A phenylalanine on a loop of prefoldin subunit 5 marks this site. It lies among hydrophobic side chains from nearby helices and strands, next to strand edges that can hydrogen-bond to a partner's backbone. The partner here is a 64-residue minibinder. All structures and binding effects described are predicted by computation, and none is measured in the laboratory.

Target sequence: MSQISLTEQPHLQQVDLTQLSLQQLTQLKQQLDQELMVFQDSLHSLKIAQSKFQESNECLDKFTPNAKGKEILVPLTGSMYVPGKLVDTEKVLIDIGTGYYAEKNIPDAKEYFKRRVVFVTEQMEKIQAIGQEKSKIREATIDVMEMKLEALQNKVAE

Starting binder: MEVIIYVAIHNPDIFQPVEVDADALGVKDEDELRELLRRLSEEYRIVFRLGGQTFPAPDAPLVQ

Computed backbone of the complex, before any changes:
Amino acid sequence: MSQISLTEQPHLQQVDLTQLSLQQLTQLKQQLDQELMVFQDSLHSLKIAQSKFQESNECLDKFTPNAKGKEILVPLTGSMYVPGKLVDTEKVLIDIGTGYYAEKNIPDAKEYFKRRVVFVTEQMEKIQAIGQEKSKIREATIDVMEMKLEALQNKVAE
Amino acid sequence: MEVIIYVAIHNPDIFQPVEVDADALGVKDEDELRELLRRLSEEYRIVFRLGGQTFPAPDAPLVQ
Repeated sequence: MSQISLTEQPHLQQVDLTQLSLQQLTQLKQQLDQELMVFQDSLHSLKIAQSKFQESNECLDKFTPNAKGKEILVPLTGSMYVPGKLVDTEKVLIDIGTGYYAEKNIPDAKEYFKRRVVFVTEQMEKIQAIGQEKSKIREATIDVMEMKLEALQNKVAE
Repeated sequence: MEVIIYVAIHNPDIFQPVEVDADALGVKDEDELRELLRRLSEEYRIVFRLGGQTFPAPDAPLVQ
């Protein structure tokens, strides 16, 4: 428990946490706290993106041929509506980012959003794995800090 | 004159083709229509296609 690798370099280097001073352990804990915060922020952003892509994929399940030719009021502004007619339920335009739009049929559009969900999920899994490893090091660092503080307090009480 | 505009009715990233009568918009020709729809697409999530070109225009040509 007190011996944990602190690097992910080609050669392995192990650091015995019990050999670090309380000041060094505090600095290590602070660094790990910062890194874990960045990982949590990244996971939050990815979860939002994942949910958005999944929602878009599920929305396409509701597209039916019955809506073709249906007259609708198109909301152009908050108070401006024009009558229009839905002319196609088999093809859509997808905003794929940076001002680009791609025309896709329903199956291809669903596959696009599915691939986006898979991609984001894979990124989340990578970040979660790194975060779990850093969290284990943080926990071990705290445990050694507590042991050194108890040892110091017992010595003073004597 | 009838034009096809793409609007995000059910989902902000998915645009469906809707046929609209340009006369109902109070415009007299294609140039006025282009300017109206261009202005609206800058303020709201409306994409329109006219003459094989999609608006708002990207920095690069559309992939079609």

That phenylalanine is target Phe63. The binder's second strand sets Ile14 against it and pairs with the backbone of target Lys85, Val87 and Leu93. Mutations are always in the binder, and each mutant is built on and compared with the baseline, the best design so far.

## Mutant 1

Val7Leu/Asp13Ser/Pro17Ala/Pro61Lys improves predicted binding and becomes the baseline. Loop residue Asp13 forms a salt bridge with target Lys52 but sits near the negative target Asp95. Serine gives up the bridge, keeps the backbone bond to Asp95 and touches target Phe113. Lys61 adds a backbone bond to target Tyr101. Either relief of repulsion or the new bond could contribute.

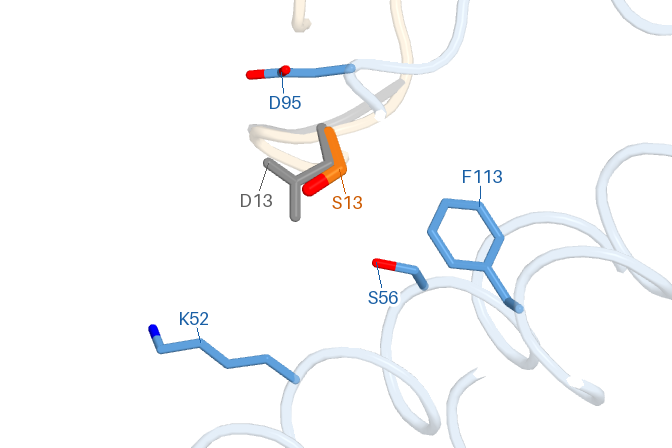
Asp13Ser, with the old side chain gray, the new one orange, and target Lys52, Asp95 and Phe113 blue. Each close-up shows one of several predicted models, with close polar atoms joined by dashes; a bond that most other predictions lack is treated as absent in the text.

## Mutant 2

Asn11Phe/Ile14Val/Tyr44Met reduces predicted binding. Phenylalanine at loop position 11 cannot make asparagine's hydrogen bond to target Ser56. Val14 reaches less of the hydrophobic pocket around target Phe63, and Met44 only grazes target Pro75. These losses cannot be weighed separately.

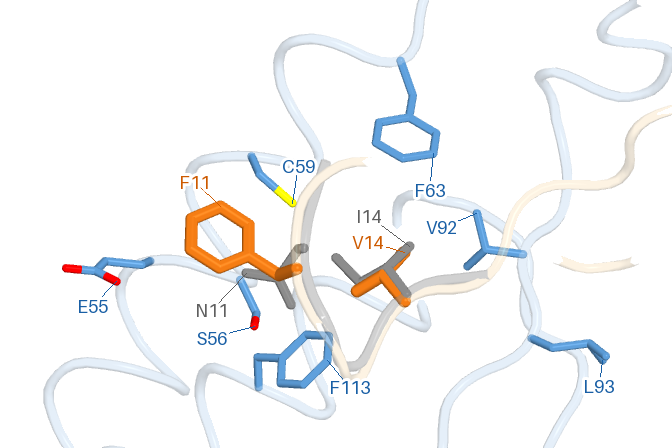
Ile14Val and Asn11Phe beside target Ser56, Cys59, Phe63 and Phe113.

## Mutant 3

With Ile4Met/Val18Pro/Val20Thr/Tyr44Ile, predicted binding is greatly reduced. The binder cannot be placed reliably, so its contacts are unknown. In the baseline, Val18 lies against target Gly84 and Lys85. Proline has a constrained backbone with no amide hydrogen and may disrupt this pairing strand.

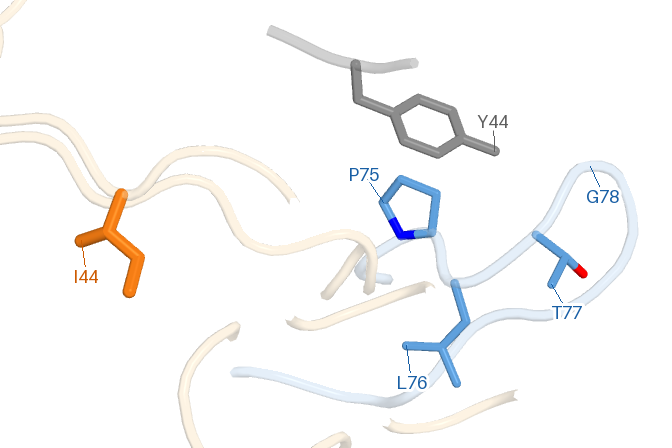
Tyr44Ile, overlaid on the baseline pose, near target Pro75, Leu76 and Thr77.

## Mutant 4

Ile9Arg/Ile46Tyr/Ala60Arg gives improved predicted binding, and all three loop mutations carry forward. Ile46 has no stable contact, whereas tyrosine reaches target Leu76 and hydrogen-bonds to the backbone of target Pro75, a plausible gain from its longer, polar-tipped side chain. Arg9 keeps contact with target Ile72, although its charge approaches the similarly charged target Lys70. Arg60 finds no lasting partner.

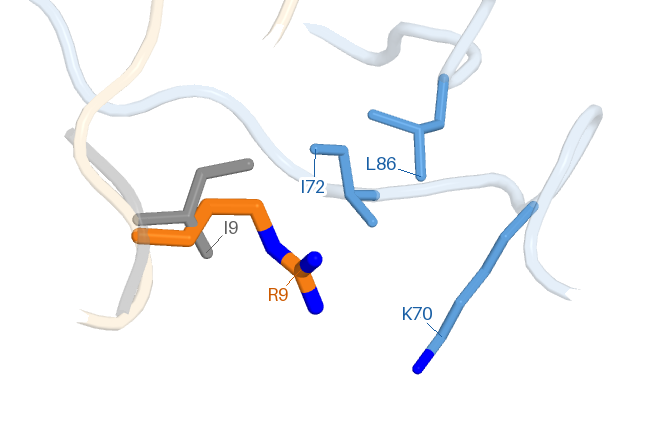
Ile9Arg with target Lys70, Ile72 and Leu86.

## Mutant 5

Phe15Asp/Ala24Val/Lys61Arg leaves predicted binding essentially unchanged, so the baseline stands. On the second strand, Asp15 loses the ring's packing against target Leu93 and Tyr101 but keeps the backbone bond to Leu93. That bond may matter more than the ring, or new contacts from the binder's tail may compensate.

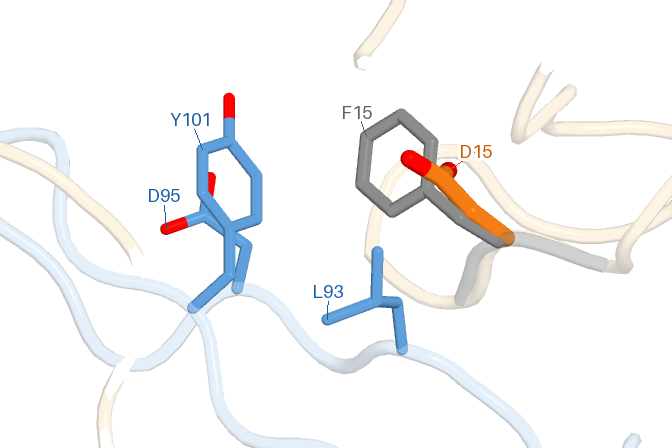
Phe15Asp beside target Leu93, Asp95 and Tyr101.

## Mutant 6

Ala24Asp/Val63Leu improves predicted binding and sets a new baseline. In the tail, Val63 only brushes the target. Leucine settles against target Tyr100, Tyr101 and Ala102, with backbone bonds to Tyr101 and Glu103, suggesting a better anchored tail. Meanwhile, loop position 24 shifts its contact from target Val82 to Pro83.

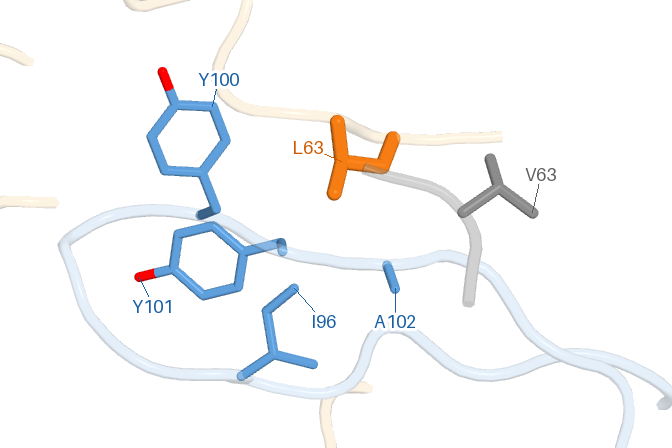
Val63Leu near target Tyr100, Tyr101 and Ala102, with the old binder overlaid on the new pose.

## Mutant 7

After Leu7Gln/His10Phe/Lys61Ser, predicted binding is about the same, and nothing is kept. Phe10 extends histidine's contact with target Phe63 to Cys59 and Lys62. However, Gln7 loosens from target Val74 and Pro75, and Ser61 loses the backbone bond to target Tyr101. Gains and losses may cancel.

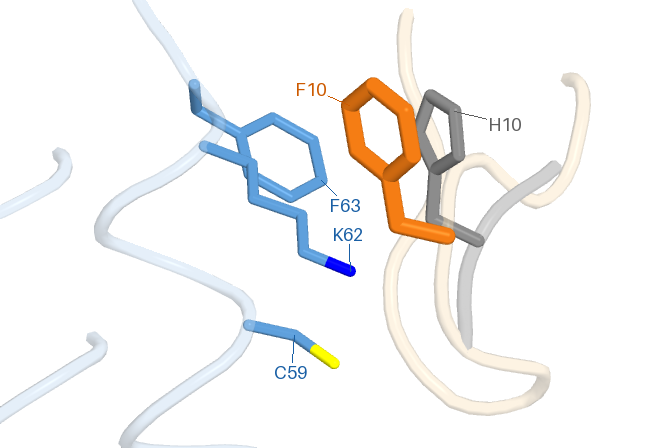
His10Phe with target Cys59, Lys62 and Phe63.

## Mutant 8

Ala8Gly/Ile14Val/Tyr44Thr improves predicted binding and is carried forward. This time Val14 retains isoleucine's pocket contacts except target Ser56, so valine itself seems compatible with the pocket. As loop residue 44 shrinks, binder Leu40 gains target Leu76, and binder Tyr46 gains target Val74 and Pro75, perhaps because they have more room. Position 8 has no stable contact before or after.

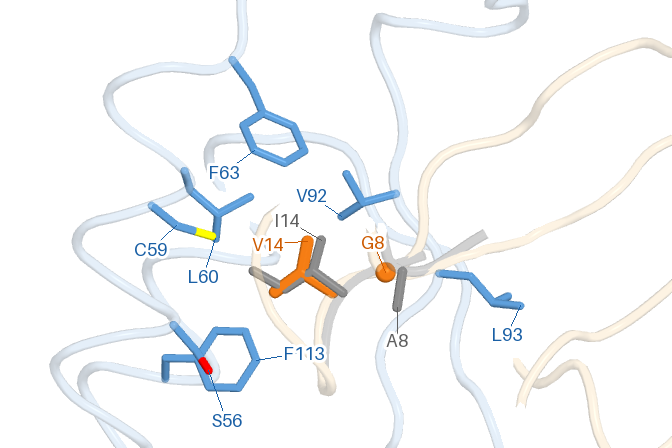
Ile14Val and Ala8Gly with target Leu60, Phe63, Val92 and Phe113.

## Mutant 9

Phe15Leu/Gly51Asn/Leu62Val makes no clear difference to predicted binding and is set aside. Leu15 preserves the contacts with target Leu93 and Tyr101, suggesting that an aromatic ring is unnecessary. Val62 also rests on Leu93, while loop position 51 stays off the interface.

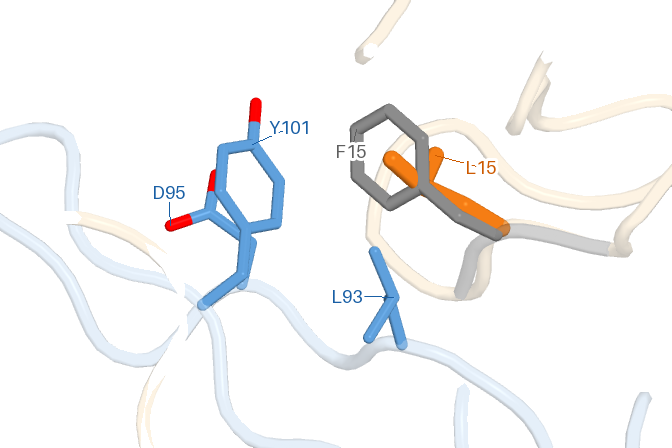
Phe15Leu beside target Leu93, Asp95 and Tyr101.

## Mutant 10

With Ile4Gln/Glu19Asp/Val20Ala, predicted binding is reduced. Two side chains on the second strand become shorter. Asp19 keeps its backbone bond to target Lys85 but loses the salt bridge, and Ala20 scarcely reaches target Val82. Lost reach is a plausible cause, while position 4 remains at the margin.

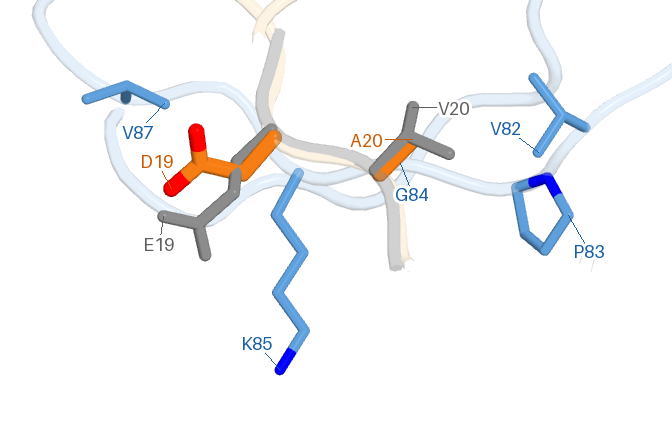
Glu19Asp and Val20Ala with target Val82, Lys85 and Val87.

## Mutant 11

Ile4Tyr/Arg9Leu/Val20Lys sharply reduces predicted binding. Leu9 removes the like charge near target Lys70, and Tyr4 packs against target Val87, neither of which looks harmful. Lys20 hydrogen-bonds to target Pro83 but brings charge beside the nonpolar target Val82. Binder Asp24 and Leu25 lose their contacts there, so this patch may be disturbed.

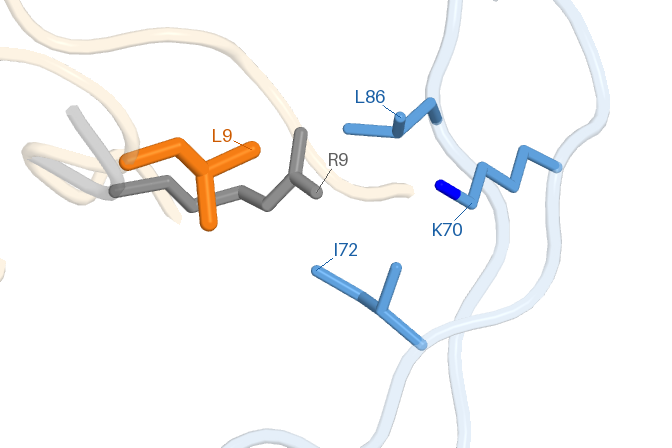
Arg9Leu near target Lys70, Ile72 and Leu86.

## Mutant 12

For Glu19Met/Leu63Glu/Gln64Asn, predicted binding is effectively unchanged, and the baseline stays. Met19 loses the salt bridge to target Lys85, and Glu63 gives up leucine's packing and backbone bonds. The contacts do not explain this tolerance, which cautions against treating either feature as essential.

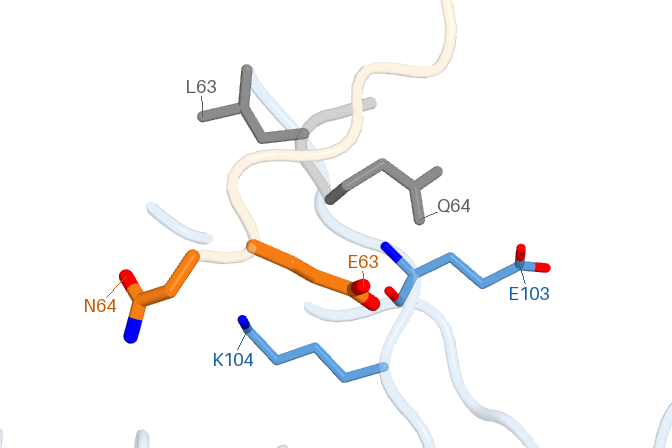
Leu63Glu and Gln64Asn near target Glu103 and Lys104, with the old binder overlaid on the new pose.

## Mutant 13

Ala17Val/Asp24Leu/Leu63His greatly reduces predicted binding. Positions 17 and 24 keep their partners, while His63 loses target Ala102 and the backbone bond to target Glu103. Since Mutant 12 tolerates greater losses in the tail, the separation of binder Ile5 and Arg9 from target Val74 and Ile72 may matter more.

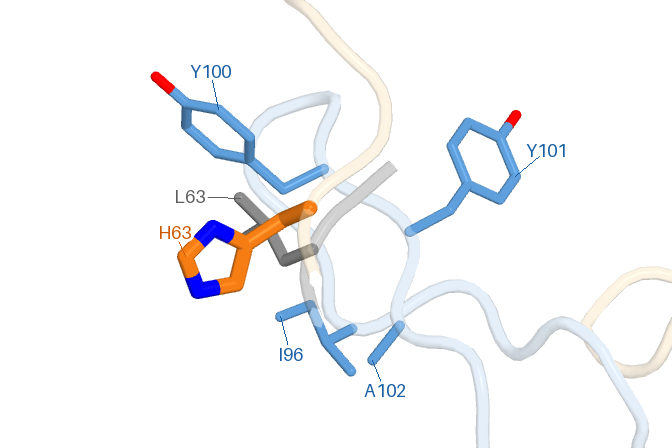
Leu63His with target Tyr100, Tyr101 and Ala102.

## Mutant 14

Asn11Val/Val14Ile/Val20Phe shows reduced predicted binding. Val11 still lies against the target helix but cannot hydrogen-bond to its Ser56 as asparagine does. Ile14 gains Ser56 while losing target Cys59 and Ile94, and Phe20 stays on target Val82. The missing hydrogen bond, shared with Mutant 2, is one candidate cause.

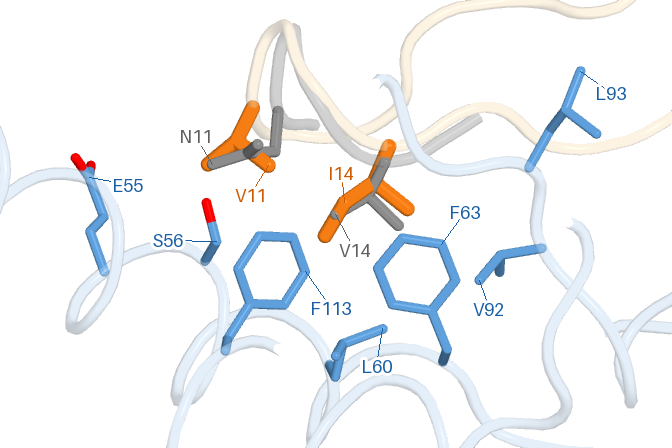
Val14Ile and Asn11Val beside target Glu55, Ser56, Phe63 and Phe113.

## Mutant 15

Phe15Leu/Thr54Ile leaves predicted binding much as it is and is not adopted. Leucine again covers target Leu93 and Tyr101 as phenylalanine does. Position 54, on the fourth strand, makes no lasting contact with either side chain.

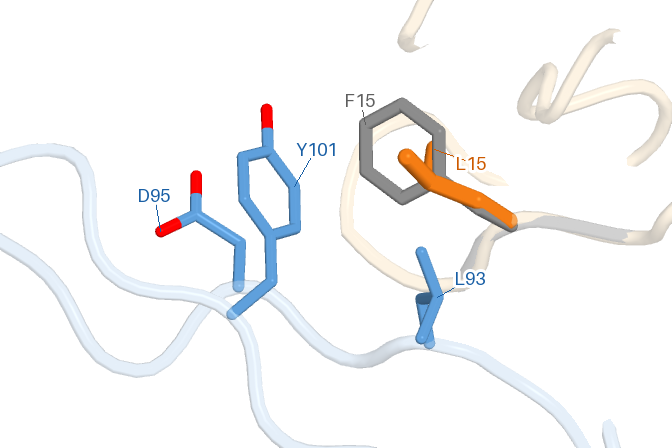
Phe15Leu with target Leu93, Asp95 and Tyr101.

## Mutant 16

With Arg9Leu/Phe15Pro/Ala17Arg, predicted binding is strongly reduced. Pro15 loses the backbone bond to target Leu93 that aspartate and leucine preserve, and binder Ser13 loses its bond to target Asp95. Broken strand pairing probably outweighs the new salt bridge from Arg17 to target Glu103.

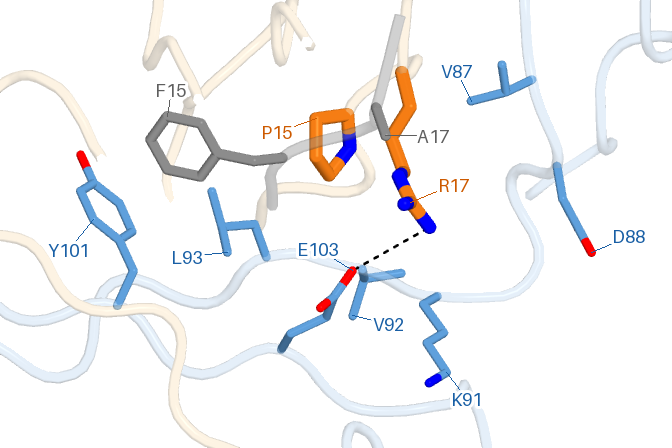
Ala17Arg and Phe15Pro near target Val87, Leu93 and Glu103.

## Mutant 17

Ile4Tyr/Val14Trp/Leu63Ser causes a large reduction in predicted binding. Where valine sits within the pocket, tryptophan only skims target Val92 and Leu93, probably because it is too bulky to enter. Binder Arg9 and His10 lose their nearby packing, and Ser63 releases the target as well.

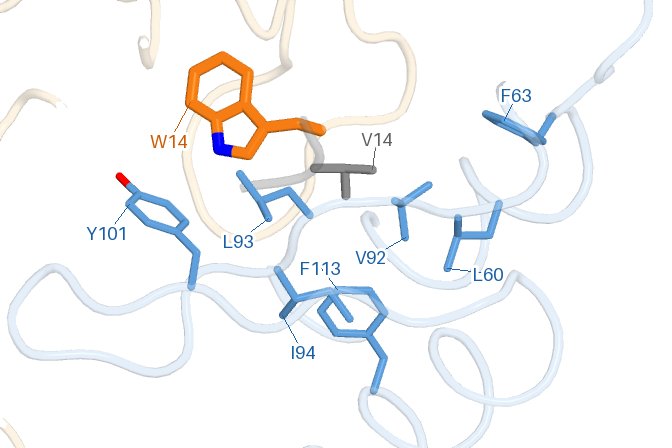
Val14Trp with target Leu60, Phe63, Val92, Leu93 and Phe113.

## Mutant 18

Asn11Asp/Phe15Ile/Glu19Asp greatly reduces predicted binding. Ile15 retains phenylalanine's contacts, so the aspartates are likelier causes. Although shaped like asparagine, the charged Asp11 loses target Ser56 and Cys59, and Asp19 again lacks the salt bridge to target Lys85.

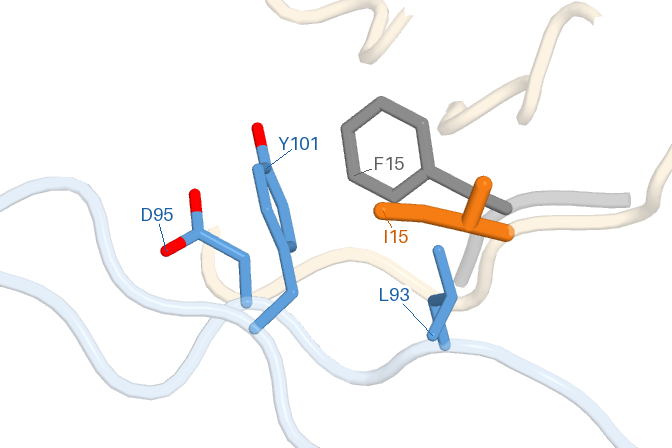
Phe15Ile beside target Leu93, Asp95 and Tyr101.

## What the target wants

The best design is Mutant 8, whose predicted binding is greatly improved over the start. It accumulates Val7Leu/Ala8Gly/Ile9Arg/Asp13Ser/Ile14Val/Pro17Ala/Ala24Asp/Tyr44Thr/Ile46Tyr/Ala60Arg/Pro61Lys/Val63Leu.

Final binder: MEVIIYLGRHNPSVFQAVEVDADDLGVKDEDELRELLRRLSEETRYVFRLGGQTFPAPDRKLLQ

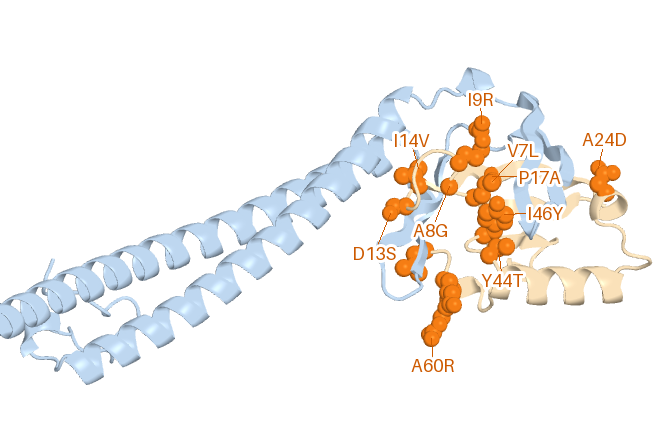
The final complex, with the target pale blue, the binder pale orange and side chains that differ from the start as orange spheres.

Because the mutations come in groups, preferences at single positions remain inferences. The predictions favor backbone pairing from binder positions 13, 15, 17 and 19 to target Asp95, Leu93, Val87 and Lys85. Along this stretch they favor a neutral serine at 13 and valine or isoleucine at 14, in the pocket around target Phe63. Position 15 accepts phenylalanine, leucine or even aspartate. On either side, they favor Asn11 for its hydrogen bond to target Ser56 and a compact, nonpolar Val20 against target Val82.

Farther out, the favored designs place Tyr46 on target Val74, Pro75 and Leu76, and Leu63 beside target Tyr100, although that tail contact appears dispensable. The predictions argue against proline at 15 or 18, tryptophan at 14, aspartate at 19, and replacing Asn11 or Val20. Mutants that replace Ile4 or put leucine at 9 also fare poorly, for reasons the contacts leave unclear.